The starting design is a helical minibinder of 84 residues, modelled against a histone-lysine N-methyltransferase from a flowering plant. It lies across a surface made mostly of loops.

Target sequence: MAEPSNGIFTVDISAGLEKIPISAISSISNEAPATFFYISHIQYLGKYQLDPPPGCDCVGPCSDSQKCACVMKNGGKIPFRKTGGLIEEKPLIYECGPSCKYPPTCRNRVGQHGISFRLQVFKTTSMGWGVRSLDFIPTGRFVCEYIGELLDNEDAQERDNDEYLFLIGNNYYDVSRWDNLQKTIPSLRNGPGEEEENFFAVDALKCGNLARFINHSCTPNLFTQNVLYDHDNKGMPHIMLFACEDIQPLEPLAYDYNYTIDGVHDSEGNIKKKRCLCGSVECSGWLY

Starting design: MSAFTPPDGSKLSPEQLELLISLLLAQEDKVRNRFKNKNGEKITYEELKDILTSMTKEQLKELIKAVGRGDWKKAVEVLKKARQ

This is the structural model for those sequences.
């Protein structure tokens, strides 16, 4: 049981794993968050062999005007502005990977560098713990990845407690989401496919990063963007959170969890219900 | 246990120990195949528990950092040194 000093439970919830310390504080209670093991990288099951893909051979900076193999995977344009902001959300984007010759300063290496803003876990009045930024975050900037255990569909279904189970977003495994992209971006042809062995989820219950504390909002300031850079399995993208608007210091971070009302069931098949407390005027009042 | 536990805690709680062992044992190729017991068999839960409870504070911090970053090569190196 942590005994806070001046409302601080810890000066760094990541225990040095993140480049920038992430404090956890509460001004309203002494209860600590539930126990979990902080990790900064996805825990792939040992049965998956996830080798780096072939990289680009760029000697100079990767750019739209060069025949960079990684830029071509994105349809011929680098998906990030020079400032690091994502230009346009897509079902999947590629960063340069570990096999690419151009160094870490490559413009096409953004989310792989991890958290670059000062983020803080804090106790909310009504939604348990939350995350906020101590820095201003410009629209489009990468904030954090949702980190946990990567589970295939079978393993995910066996988990009784799905409170931190992140199902990869709306229609990612539906071929129709990819139809328009097939015409212009050959690397995205057919997407991840519709076979269930291609369905994956990230579970942050036992182990995860600060993203497990980010709450839902019906009017969010973050959105999820699927990213690949270190392997070729489109079924297992990195789930990266980017700012969809300018975020002011101390503003709580939130994304849309994308639940379907009455579509969530407990282990006995009963409809689960949970109130949404985001406070937005567009809220239905229910998270699921 | 969680990262909310004070960082200078030298010993794992039973819950923290169980979580760390489960993370190590989930890594079939990267940990279990590389870190065998003296009979050449895959390391067991109890053998890992014994090793982890005998670690120095410095060794445990090093292992936790390696596991948290997914640096399984380093994690195995730490485990081998602790068993010596």
């Amino acid at each position: 049981m942590a005994e806070p000093s001046n409302g601080i439970f810890t000066v760094d919830i990541s225990a040095g794993l993140e480049k920038i310390p992430i404090s956890a504080i509460s001004s309203i209670s002494n209860e600590a968050p539930a126990t979990f093991f902080y990790i900064s990288h996805i825990q792939y099951l040992g049965k998956y062999q996830l080798d780096p893909p072939p990289g680009c051979d760029c000697v100079g900076p990767c750019s739209d005007s060069q025949k960079c193999a990684c830029v071509m995977k994105n349809g011929g344009k680098i998906p990030f502005r020079k400032t690091g902001g994502l230009i346009e959300e897509k079902p999947l984007i590629y960063e340069c990977g570990p096999s690419c010759k151009y160094p870490p300063t490559c413009r096409n290496r953004v989310g792989q560098h991890g958290i670059s803003f000062r983020l803080q876990v804090f106790k909310t009045t009504s939604m348990g713990w939350g995350v906020r930024s101590l820095d201003f975050i410009p629209t489009g900037r990468f904030v954090c990845e949702y980190i946990g255990e990567l589970l295939d569909n079978e393993d995910a279904q066996e988990r009784d407690n799905d409170e931190y189970l992140f199902l990869i977003g709306n229609n990612y495994y539906d071929v129709s989401r990819w139809d328009n992209l097939q015409k212009t971006i050959p690397s995205l042809r057919n997407g991840p496919g519709e076979e269930e062995e291609n369905f994956f989820a990230v579970d942050a219950l036992k182990c995860g990063n600060l993203a497990r504390f980010i709450n839902h909002s019906c009017t969010p300031n973050l959105f999820t963007q699927n990213v690949l850079y270190d392997h070729d399995n489109k079924g297992m993208p990195h789930i990266m959170l980017f700012a969809c608007e300018d975020i002011q210091p101390l503003e709580p971070l939130a994304y849309d969890y994308n639940y379907t009302i009455d579509g969530v069931h407990d282990s006995e098949g009963n409809i689960k219900k949970k109130r949404c407390l985001c406070g937005s005027v567009e809220c239905s009042g229910w998270l699921y | 246990m969680s990262a909310f536990t004070p960082p200078d805690g030298s010993k794992l709680s039973p819950e923290q120990l169980e979580l760390l062992i489960s993370l190590l044992l989930a890594q079939e190729d990267k940990v279990r195949n590389r870190f065998k017991n003296k009979n050449g068999e895959k390391i067991t839960y109890e053998e890992l528990k014994d090793i982890l409870t005998s670690m120095t504070k410095e060794q445990l911090k090093e292992l936790i950092k390696a596991v948290g970053r997914g640096d399984w090569k380093k994690a195995v190196e730490v485990l081998k040194k602790a068993r010596q």

The binder's first helix lays L20 and L23 against target F37, with E15 on target T35 and L19 on target K206. Its third helix reaches F37 through I64 and hydrogen-bonds to target Q43 and S40 through the backbone of V67 and G68. Near the binder's N-terminus, A3 rests on target I13. All structures and outcomes described here are predictions from a model, with no experimental test behind them. Each variant is made from the best design so far, the incumbent, and compared with it.

The first variant, L23V, shortens a helix 1 side chain that lies against target F37, Q43 and C207. It runs level with the incumbent in silico and is not kept. The valine only grazes Q43, and V67 loses its hydrogen bond to that residue. Meanwhile binder L19 reaches target T35 and F36, and binder S22 hydrogen-bonds to target K206, so losses and gains plausibly cancel.

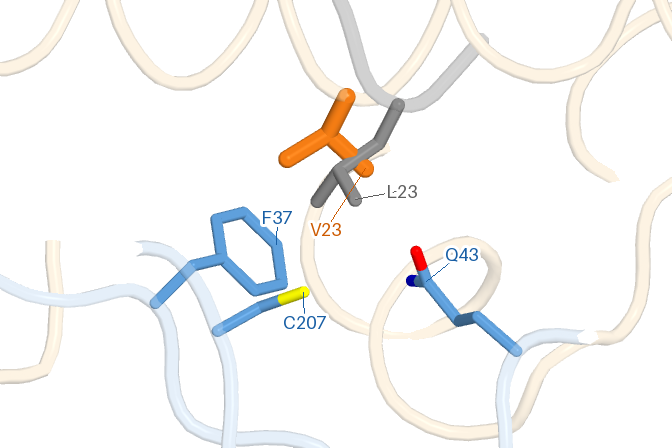
L23V near target F37, Q43 and C207, with the old side chain in gray, the new one in orange and target residues in blue. Throughout, dashed lines are the polar contacts of just the one model drawn; a bond that most other predictions lack is treated as absent in the text.

G68E and R69K change neighbors in helix 3. The backbone of G68 hydrogen-bonds to target S40, while R69 bonds to the backbone of target G16 and leans on L17. The pair underperforms by a wide margin in silico, and the model cannot place the binder reliably. A charged glutamate may be costly so close to the target, or lysine may be a poor substitute for arginine, but the two effects cannot be separated.

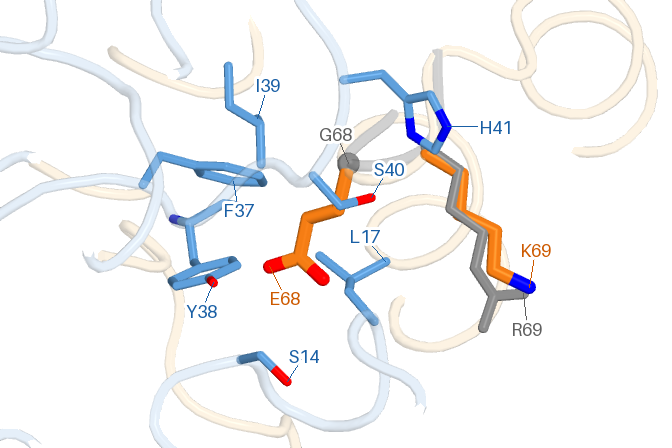
G68E and R69K, laid onto the earlier design's pose, near target L17, F37 and S40.

Q27K and G68A alter separate contacts: the hydrogen bond from Q27, just past helix 1, to the backbone of target Y44, and the glycine that meets target S40. In silico this variant greatly underperforms. Its placement is again uncertain, so there are no dependable contacts to read. Replacing a neutral amide with a charge could be responsible, as could the added methyl group.

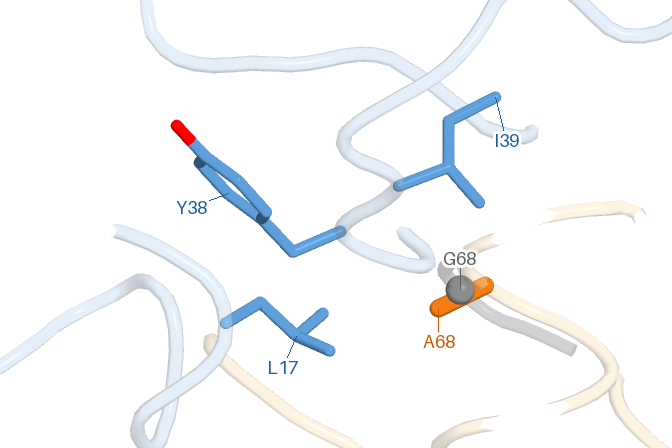
G68A beside target L17, Y38 and I39.

M1G removes the side chain of the binder's first residue, which has no lasting contact with the target. The computed result is a tie, and the starting design stays. The glycine just brushes target A32 and T35, as might be expected of a mobile chain end.

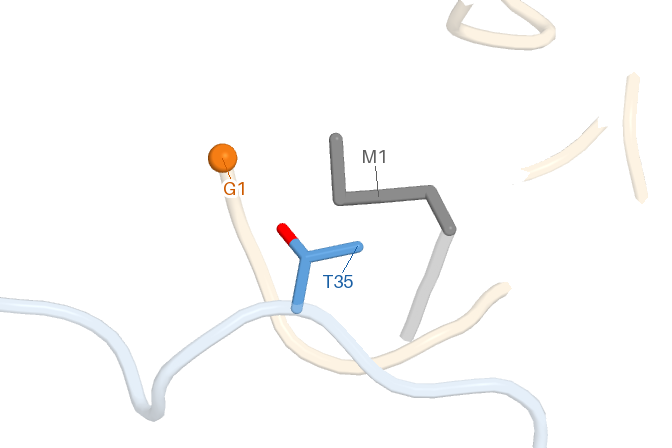
M1G near target T35, with the old binder laid onto the new pose.

F4Y and P7F both fall in the binder's N-terminal loop, where F4 lightly touches target I13 and F36 and P7 makes no consistent contact. The variant far outperforms the incumbent in silico and replaces it. The pose shifts: Y4 hydrogen-bonds to the backbone of target I13 and nestles against I13, P33, T35 and F36, while F7 covers target F36 and F37. Binder L19 also reaches F36, though A3 leaves I13. The two rings probably turn a loosely held loop into an anchor, burying nonpolar surface and adding a directional bond. Neither mutation can take the credit alone.

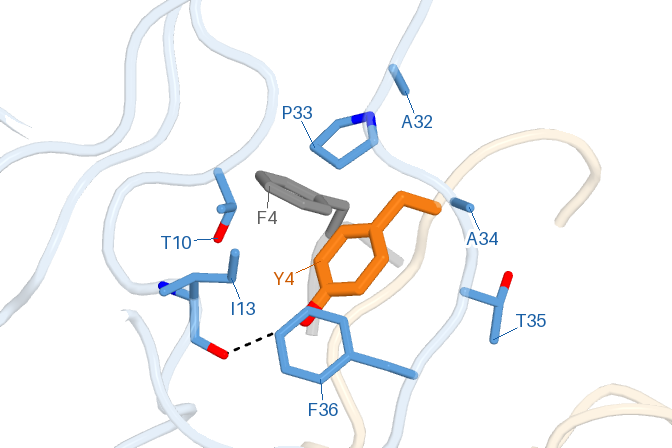
F4Y among target I13, P33, T35 and F36.

L23V now returns in the shifted pose, where the leucine contacts target F37 and C207. This time it outperforms the incumbent in silico and is carried forward. The valine sits against target K206 and C207, and binder S22 gains a hydrogen bond to K206, while Q27 gives up its bond to target Y44. A shorter side chain may let helix 1 settle toward K206. The S22 bond also appeared in the earlier, neutral version, so the benefit seems to depend on the rest of the interface.

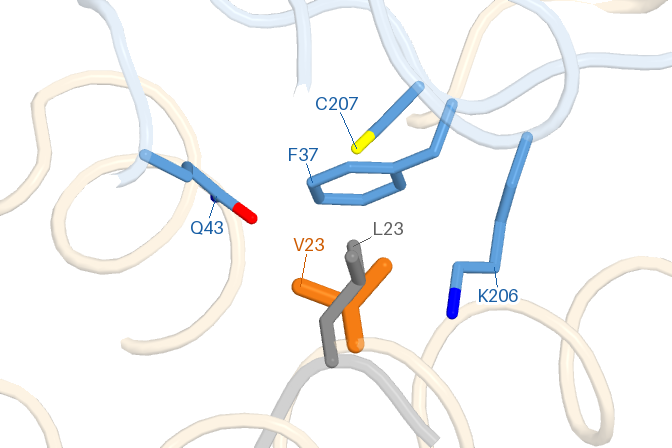
L23V near target F37, Q43, K206 and C207.

E15N and V23W both modify helix 1, where E15 rests on target T35 and V23 on target K206 and C207. The variant underperforms severely in silico, and no trustworthy pose emerges. Tryptophan is likely too bulky for a site that accommodates valine or leucine, although the change at position 15 may contribute.

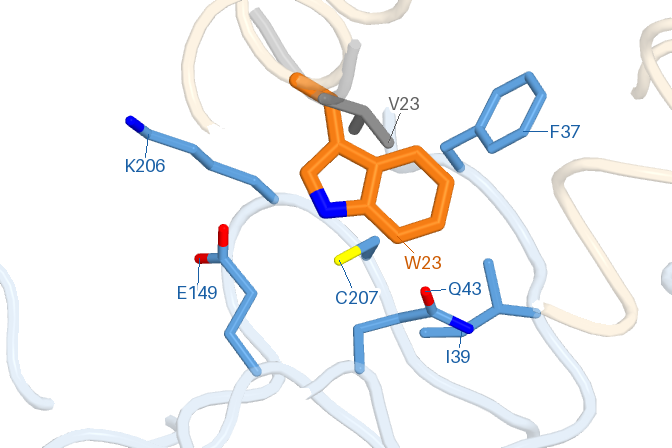
V23W among target F37, I39, Q43, E149, K206 and C207.

G68Q gives a long, neutral side chain to the position whose backbone bonds to target S40. In silico it matches the incumbent and is set aside. The glutamine preserves the bonding to S40, lies against target L17 and F37, and hydrogen-bonds to the backbone of target Y38. Binder M1 also meets target A34. These additions bring no clear gain, but they show that glycine is not required here, at least in this pose.

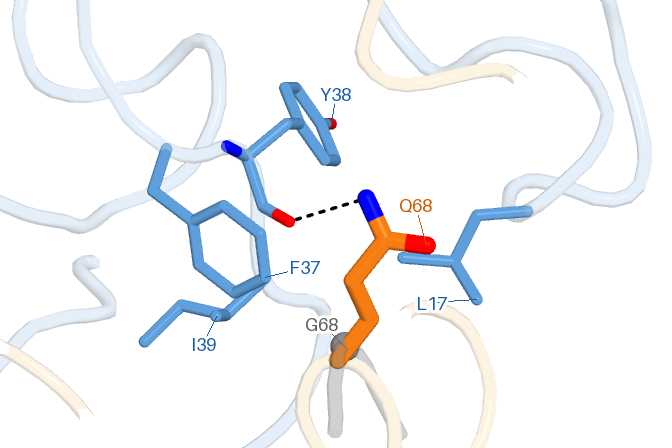
G68Q beside target L17, F37, Y38 and I39.

T5F places another ring in the N-terminal loop, replacing a threonine with no regular target contact. It underperforms heavily in silico. The phenylalanine finds no steady partner either, while binder Y4 loses target P33 and binder V23 loses target K206. The threonine may help shape the loop that presents Y4, though the contacts alone hardly explain so large a drop.

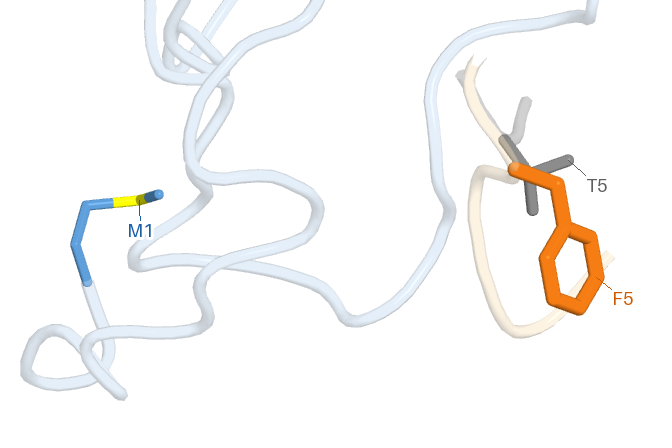
T5F shown with the target's M1.

G68Q is next combined with R69I. In the incumbent, G68 bonds to target S40 and R69 rests on target L17. Together the mutations outperform it in silico, and both are kept. Q68 repeats its earlier contacts, while I69 only skims target L17, S40 and H41. Binder K65 now lies on target L17, and binder P6 on target A15. Because G68Q alone was neutral against the same incumbent, R69I makes the difference, at least alongside glutamine. Its effect looks indirect: removing the long arginine may let neighboring residues settle around L17.

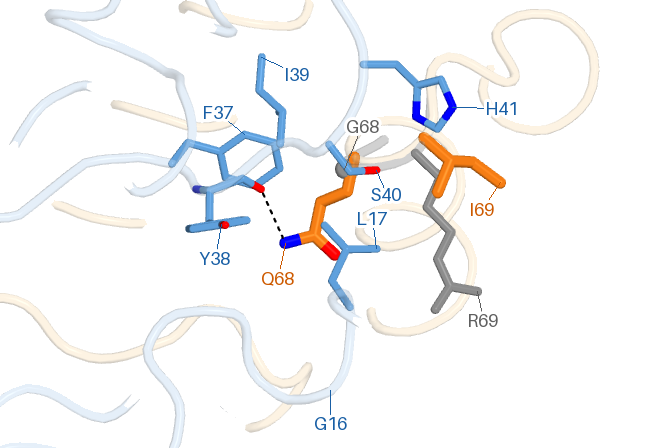
G68Q and R69I near target L17, F37, Y38, S40 and H41.

A26P and I64L change the end of helix 1, where A26 contacts target L45, and the face of helix 3, where I64 contacts target F37. This variant underperforms in silico. L64 still reaches F37, but P26 has no stable contact. Binder S22 now bonds to target K206 through backbone instead, binder P6 leaves target A15, and binder Q68 picks up target I39. Proline lacks the amide hydrogen that a helix needs and is the likelier culprit, though it is not tested alone.

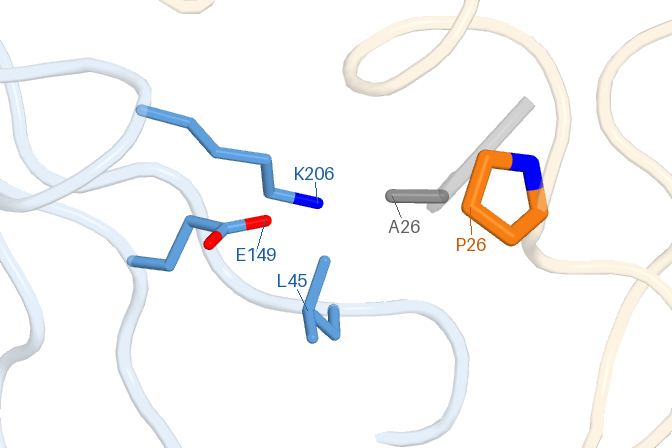
A26P near target L45, E149 and K206.

D29N removes the charge from a binder loop residue that lies against target K47. The single mutation underperforms the incumbent in silico. The asparagine hydrogen-bonds to the backbone of target G46 instead, and binder A26 loses target L45. Attraction between aspartate and lysine may help hold this edge of the interface, and the new bond apparently does not make up for it.

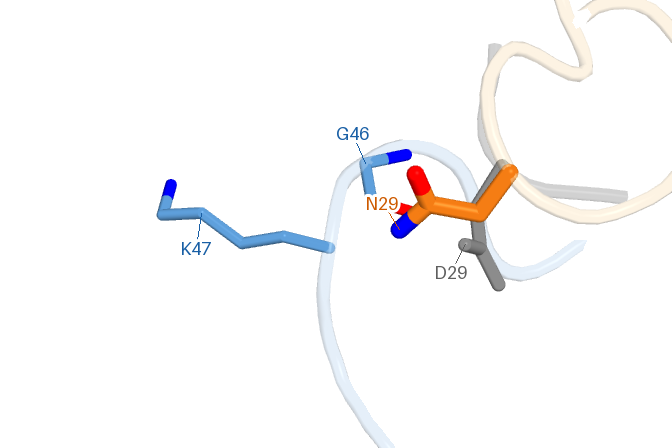
D29N beside target G46 and K47.

M1H revisits the binder's first residue, which by now rests on target A34. Performance in silico is essentially unchanged, and the incumbent stands. The histidine makes no persistent contact, suggesting that the methionine's hold on A34 matters little.

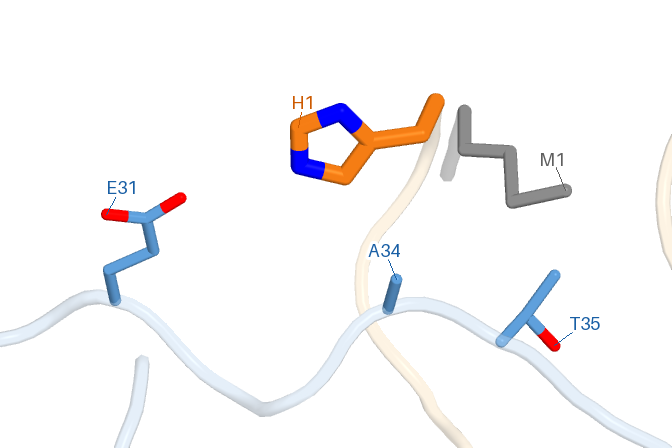
M1H near target E31, A34 and T35.

Y4Q and V23S replace two packing side chains with smaller, polar ones. Y4 lies against target I13, P33, T35 and F36 and bonds to the backbone of I13 and P33, while V23 now contacts target F37 and C207. In silico the variant underperforms dramatically. Q4 merely brushes its surroundings, and S23 retains only F37. Binder S22, A26 and D29 lose their partners K206, L45 and K47, although Q27 regains target Y44 and D29 moves onto target G46. Lost nonpolar packing is the likely cause, but each mutation's share is unknown.

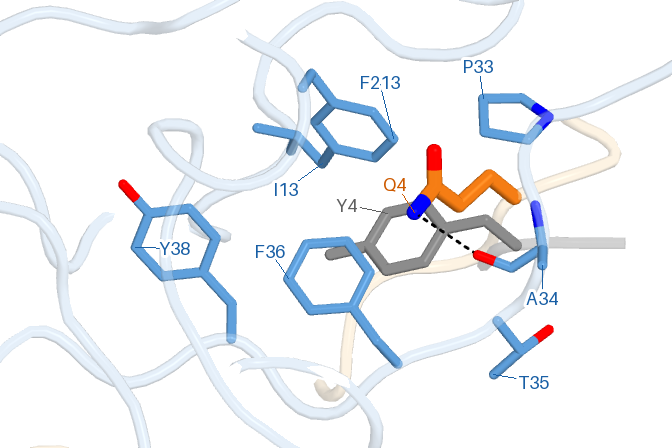
Y4Q among target I13, P33, A34, T35 and F36.

The best design overall carries F4Y, P7F, L23V, G68Q and R69I. It far outperforms the starting design in silico, and its interface is predicted with confidence.

Final design: MSAYTPFDGSKLSPEQLELLISVLLAQEDKVRNRFKNKNGEKITYEELKDILTSMTKEQLKELIKAVQIGDWKKAVEVLKKARQ

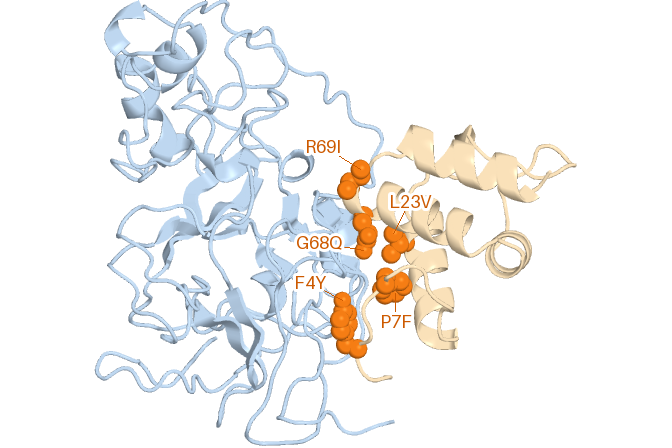
The final complex, with the target in pale blue, the binder in pale orange and the side chains that differ from the start as orange spheres.

For this target, the predictions favor a largely nonpolar collar around F37, supplied by binder positions 7, 19, 20, 23, 64, 67 and 68. They favor aromatic residues at 4 and 7 together, with tyrosine filling the patch between target I13 and F36 and bonding to its backbone. Position 23 does best with a compact hydrophobic side chain near target C207, next to a serine that bonds to target K206. Glutamine at 68 preserves the backbone pairing with target S40 and helps when joined by isoleucine at 69. At the edge, alanine at 26 and aspartate at 29 suit target L45 and K47, while position 1 tolerates change.

The predictions argue against phenylalanine at 5 and against exchanging the aspartate at 29 for asparagine. On the weaker evidence of paired mutations, they also discourage glutamine at 4, tryptophan or serine at 23, proline at 26, and glutamate or alanine at 68.